# Side-chain swaps in a nanobody against an SRPBCC family protein

The target is an SRPBCC family protein from Chloroflexota, or possibly one domain of it.

Target sequence: MATLSGTTLINKPVDMVFSFITNAENHKAWQPMLKEAKVTPPGPIGVGSTYIYTTEVMGRRIETKMQVSRFEQNCLWAFKTIGVPQPVETVYAFQPEANATRLTITMEVPAGAYPAAAEAMIKQQMQKSLEDQGKQLKSILEK

Starting nanobody, numbered sequentially like the target: EVQLVESGGGVVQPGGSLRLSCVASRITVSTRSMAWYRQTPGNQRDWLATIHSKGYTYYADSVKGRFTVSRDNAKNTVYLQMNSLRPEDTALYYCRDQREGYWGQGTLVTVSS

All structures and effects described here come from computation, and none has been measured experimentally.

## p.Thr50His

What happens if histidine replaces Thr50 in the nanobody's CDR2? The swap is predicted to impair binding. Neither the starting design nor this mutant can be placed reliably on the target, so no contacts explain the difference. Thr50 stays.

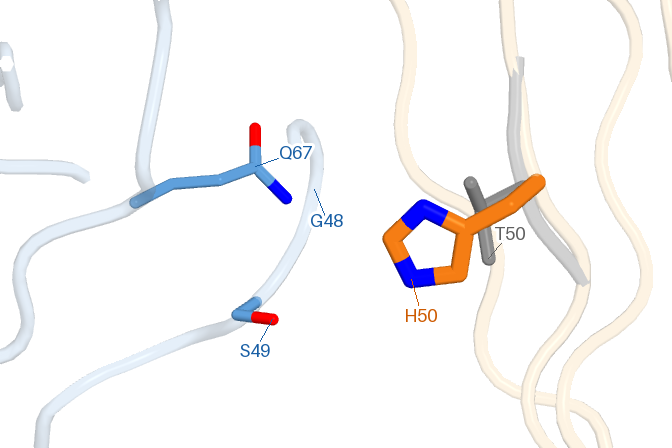
The p.Thr50His swap near target Gly48, Ser49 and Gln67, with the old binder laid onto the new pose, the old side chain gray, the new one orange and target residues blue. Only one of the repeated predictions is pictured each time, with dashes for its possible hydrogen bonds; only those that persist from model to model count as bonds in the text.

## p.His52Phe

How does phenylalanine fare in place of His52, further along CDR2? It is expected to enhance affinity greatly. A well-defined complex appears where there was none, with Phe52 resting against target Glu72, Cys75 and Leu76. The nonpolar ring probably covers this largely greasy patch better than a polar imidazole can. This mutant becomes the best design so far.

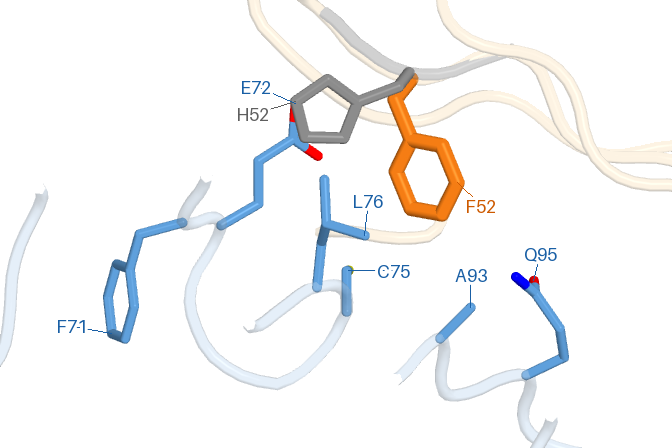
The p.His52Phe swap with target Glu72, Cys75, Leu76 and their neighbors.

## p.Arg96Ile

Can isoleucine stand in for Arg96 in CDR3? The swap is predicted to impair binding severely. The nanobody's arginine only grazes target Pro96, yet the mutant has no dependable binding position. So light a contact does not explain the loss, and Arg96 is kept.

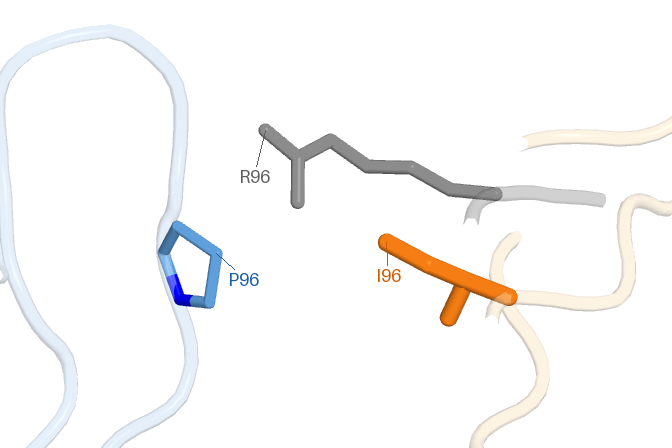
The p.Arg96Ile swap beside target Pro96.

## p.Thr50Arg

With Phe52 in place, what does arginine do at position 50? A large reduction in affinity is expected. The nanobody's Thr50 lies against target Gln95 and hydrogen-bonds to it, whereas the mutant finds no convincing fit. Since histidine also does worse, the site may have room only for a small side chain.

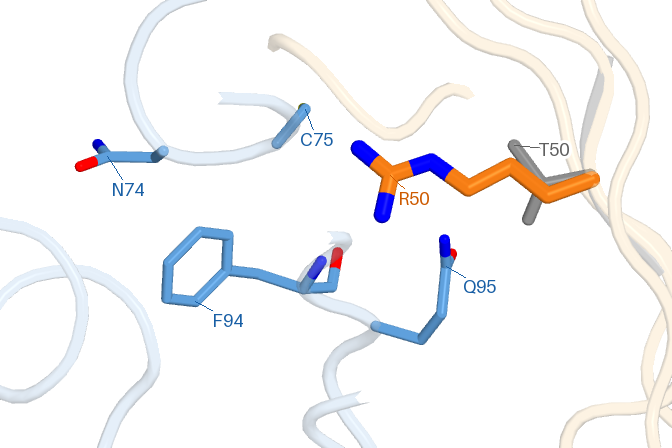
The p.Thr50Arg mutant laid onto the earlier design's pose, near target Asn74, Cys75, Phe94 and Gln95.

## p.Ser33Arg

And arginine in place of Ser33, in CDR1? This is predicted to impair binding sharply. The nanobody's serine hydrogen-bonds to target Glu72, and with arginine the modelled complex becomes uncertain. Opposite charges can attract, but a long side chain may not fit where a small hydroxyl does.

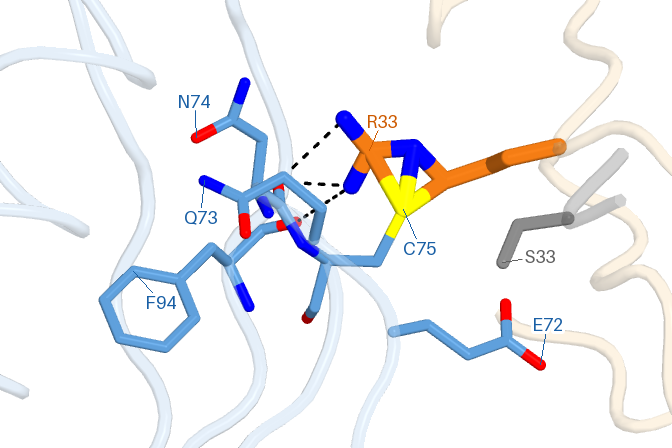
The p.Ser33Arg swap near target Glu72, Gln73, Asn74 and Cys75.

## p.Arg96Gly

What if glycine removes the side chain of the nanobody's Arg96 altogether? Affinity is expected to fall steeply. The faint contact with target Pro96 gives way to no reliable arrangement at all. Because isoleucine and glycine both fare badly, arginine may support the shape of CDR3 or supply useful charge, though the contacts establish neither.

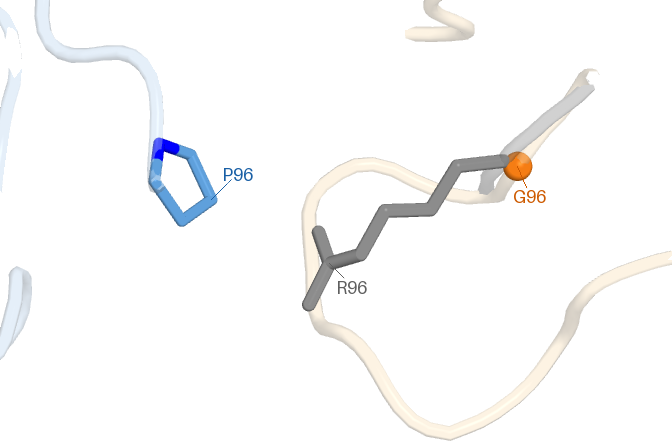
The p.Arg96Gly mutant laid onto the earlier design's pose, beside target Pro96.

## p.Phe52His and p.Glu100Lys

What follows when histidine returns to position 52 and lysine replaces Glu100 in CDR3? The pair is predicted to impair binding greatly. The ring that lay against target Glu72, Cys75 and Leu76 is gone, as is any trustworthy placement. The nanobody's Glu100 had no consistent contact to lose. His52 alone recreates the starting design and could account for the result, so the effect of Lys100 remains unknown. Neither swap is kept.

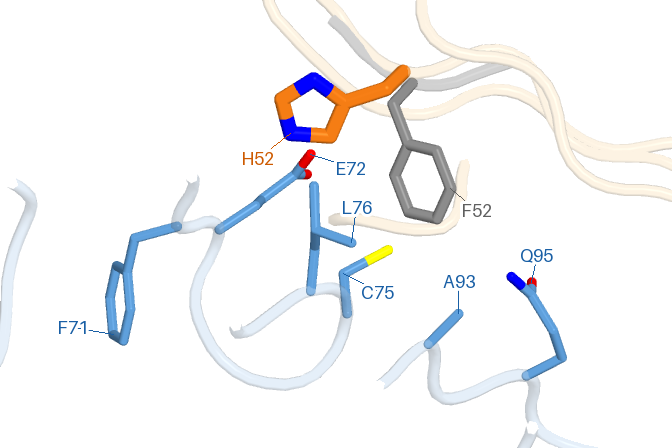
The p.Phe52His swap with target Glu72, Cys75, Leu76 and Gln95.

## p.Ser53Arg and p.Tyr56Trp

How does CDR2 respond to arginine at 53 together with tryptophan at 56? The combination is expected to enhance affinity. Arg53 keeps the backbone hydrogen bond to target Glu72 but loses the one made by serine's side chain. Trp56 touches target Arg70, as tyrosine did, and also reaches Leu76. Elsewhere, the nanobody's Tyr58 gains packing against target Thr106, while its Phe52 stops packing against Glu72.

The broader indole may cover more nonpolar surface, and arginine may suit its acidic neighbor, but the contributions cannot be separated. Both swaps enter the best design so far.

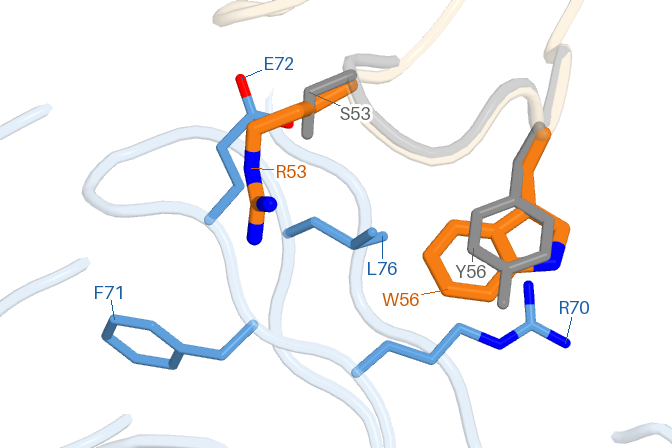
The p.Ser53Arg and p.Tyr56Trp swaps with target Arg70, Phe71, Glu72 and Leu76.

## p.Arg96Ile with the altered CDR2

How does isoleucine at position 96 fare in this background? Once more, a severe reduction in affinity is expected. The nanobody's Arg96 still only brushes target Pro96, and replacing it again leaves the complex unresolved. The contacts offer no explanation, but the dependence on arginine persists.

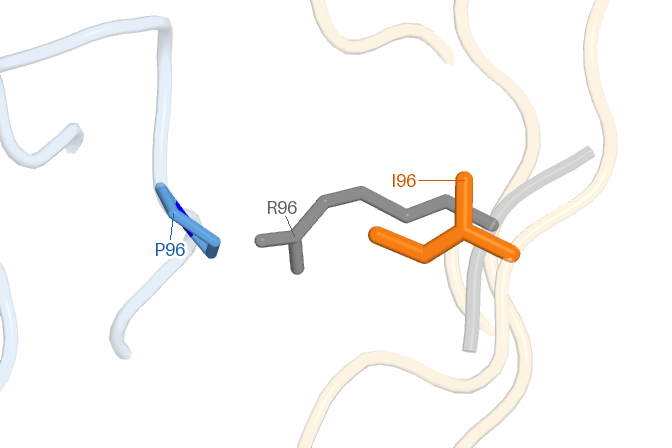
The p.Arg96Ile swap next to target Pro96.

## p.Ser33Asn

Would asparagine serve at position 33? It is predicted to impair binding heavily. The nanobody's Ser33 now hydrogen-bonds to target Glu72 through both backbone and side chain, while the mutant has no credible docked position. Asparagine can also donate hydrogen bonds, so its result, alongside that of arginine, suggests that serine's size and geometry matter. Ser33 remains.

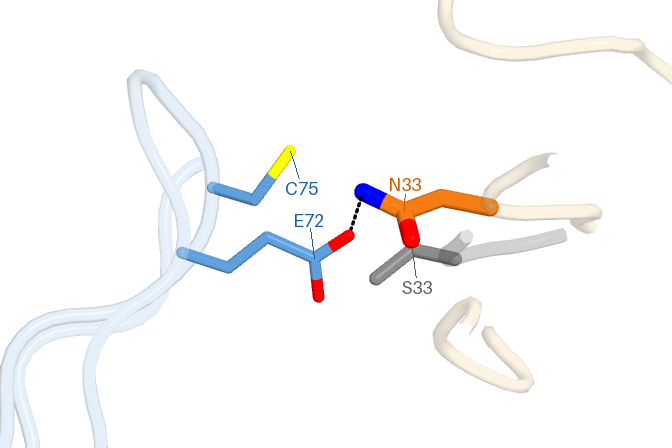
The p.Ser33Asn swap with target Glu72 and Cys75.

## p.Gln98Lys

What about lysine for Gln98 in CDR3? This swap is expected to reduce affinity greatly. The nanobody's glutamine hydrogen-bonds to target Gln95, and without it the model cannot settle on a complex. An amide can both donate and accept hydrogen bonds, whereas charged lysine only donates, which may make it a poorer partner here.

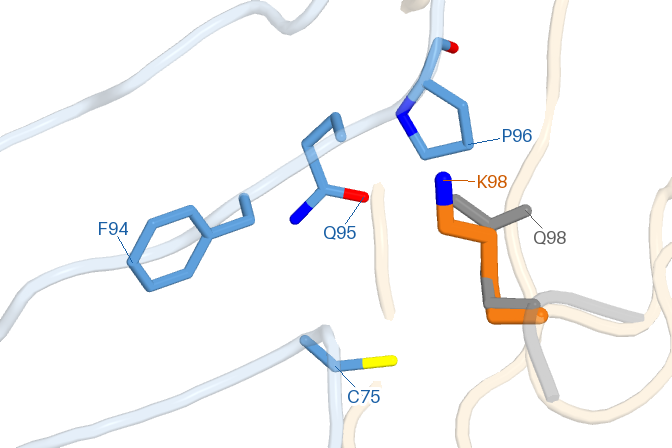
The p.Gln98Lys mutant laid onto the earlier design's pose, near target Phe94, Gln95 and Pro96.

## p.Arg32Leu

Does it matter if leucine replaces Arg32 in CDR1? The mutant is predicted to bind less well. The nanobody's arginine makes only glancing contact with target Glu72, and leucine makes no lasting contact. Phe52 regains its packing against that glutamate, but Ser33 loses its backbone hydrogen bond to it. Arg32 may help hold CDR1 beside the acidic residue, and it stays.

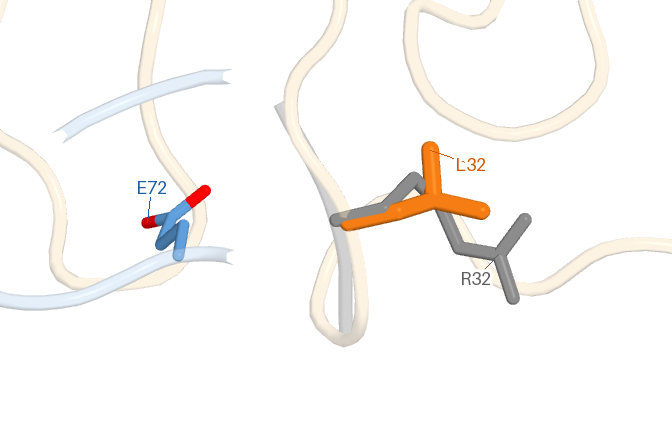
The p.Arg32Leu swap near target Glu72.

## p.Tyr58Leu

What does leucine do in place of Tyr58 in CDR2? It is predicted to improve binding greatly. Tyrosine lies against target Ala93, Thr104 and Thr106 and hydrogen-bonds to Thr106, while leucine touches only Thr104. However, the nanobody's Phe52 and Arg53 both gain packing against target Glu72.

The smaller side chain plausibly lets the rest of CDR2 sit closer, so a residue can lose contacts while the interface as a whole benefits. Leu58 joins the best design so far.

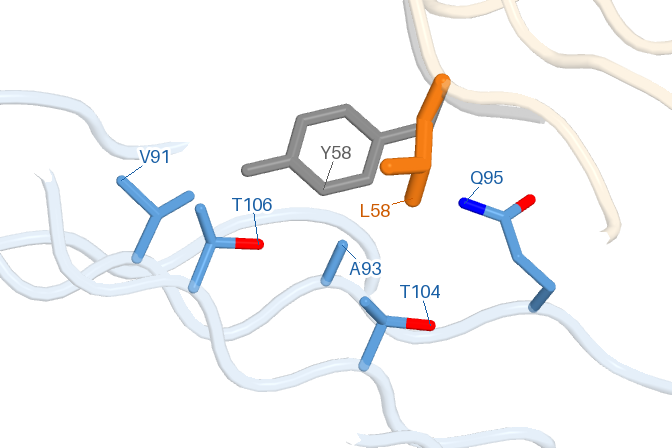
The p.Tyr58Leu swap with target Ala93, Thr104 and Thr106.

## p.Leu58Phe

And a ring without the hydroxyl at position 58? Phenylalanine is expected to reduce affinity. It reaches target Ala93 as well as Thr104, but the nanobody's Phe52 and Arg53 lose their packing against target Glu72. Both aromatic residues show this trade, which points to the ring's bulk as the likely cost. Leu58 is retained.

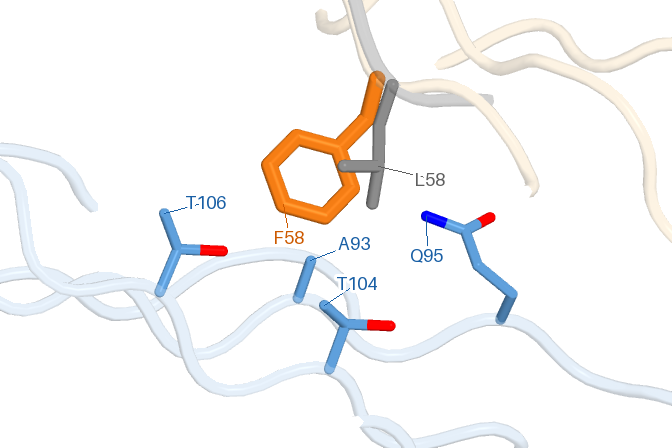
The p.Leu58Phe swap with target Ala93, Thr104 and Thr106.

## p.Phe52Ile

How does isoleucine, also hydrophobic, compare with the nanobody's Phe52? It is predicted to impair binding drastically. Phenylalanine spans target Glu72, Cys75 and Leu76, but the isoleucine mutant cannot be positioned with confidence. Hydrophobicity alone seems insufficient, perhaps because a short, branched side chain lacks the ring's reach and flat face.

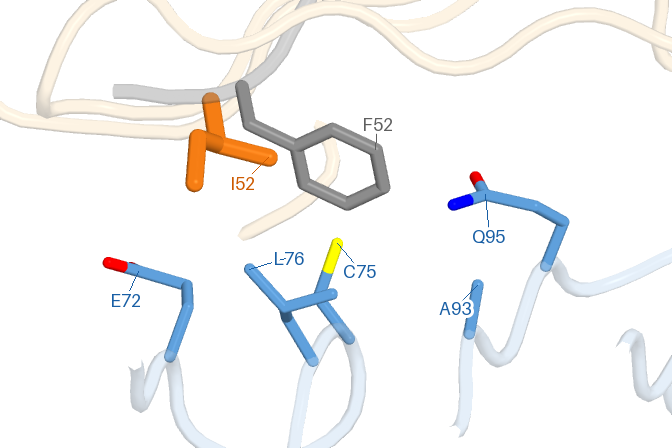
The p.Phe52Ile swap with target Glu72, Cys75 and Leu76.

## p.Phe52Tyr

What if the ring at position 52 gains a hydroxyl? Tyrosine is expected to leave affinity about the same. It keeps the contacts with target Glu72, Cys75 and Leu76 and adds a hydrogen bond to Gln95, while the nanobody's Thr50 loses its packing against that glutamine. The gain and loss may cancel, and Phe52 stays.

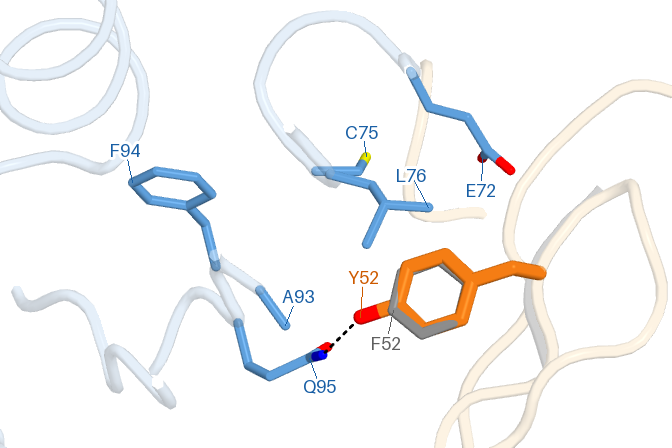
The p.Phe52Tyr swap with target Glu72, Cys75, Leu76 and Gln95.

## What this target wants from a binder

The best design overall carries p.His52Phe, p.Ser53Arg, p.Tyr56Trp and p.Tyr58Leu. It forms a confidently modelled complex and is predicted to bind far better than the starting nanobody.

Final sequence: EVQLVESGGGVVQPGGSLRLSCVASRITVSTRSMAWYRQTPGNQRDWLATIFRKGWTLYADSVKGRFTVSRDNAKNTVYLQMNSLRPEDTALYYCRDQREGYWGQGTLVTVSS

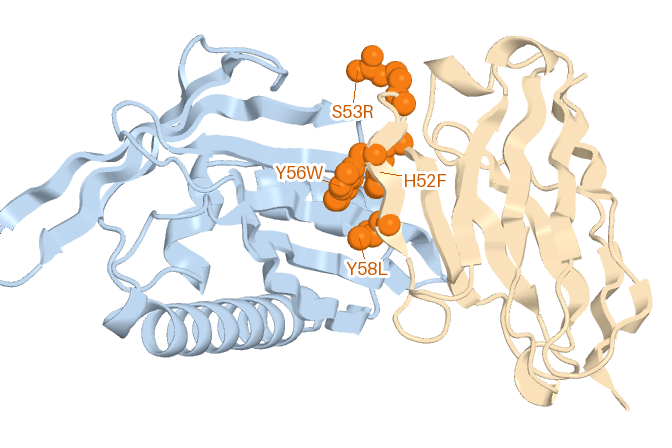
The whole final complex, with the target pale blue, the binder pale orange and side chains that differ from the start as orange spheres.

The predictions favor a CDR2 that fits closely against the target's strands. Position 52 needs a six-membered aromatic ring, phenylalanine or tyrosine, over target Glu72, Cys75 and Leu76. Position 58 does best with leucine against target Thr104. Arg53 and Trp56 are favored as a pair, with the arginine meeting target Glu72 and the tryptophan now covering Leu76 and Val91.

Around this core, the predictions favor precise polar partners: nanobody Ser33 for target Glu72, and nanobody Thr50 and Gln98 for target Gln95. The nanobody's Arg32 and especially Arg96 are worth keeping despite their sparse contacts.

The framework also takes part, although no swap tests it. Its Tyr37 meets target Pro96, its Gln44 meets Ala98, and its Trp47 lies against Gln95, Glu97 and Arg102. Framework Asp46 sits near target Glu97, a possible source of repulsion.

The predictions argue against larger side chains at nanobody positions 33 and 50, histidine or isoleucine at 52, an aromatic ring at 58, lysine at 98, and giving up the arginine at 32 or 96.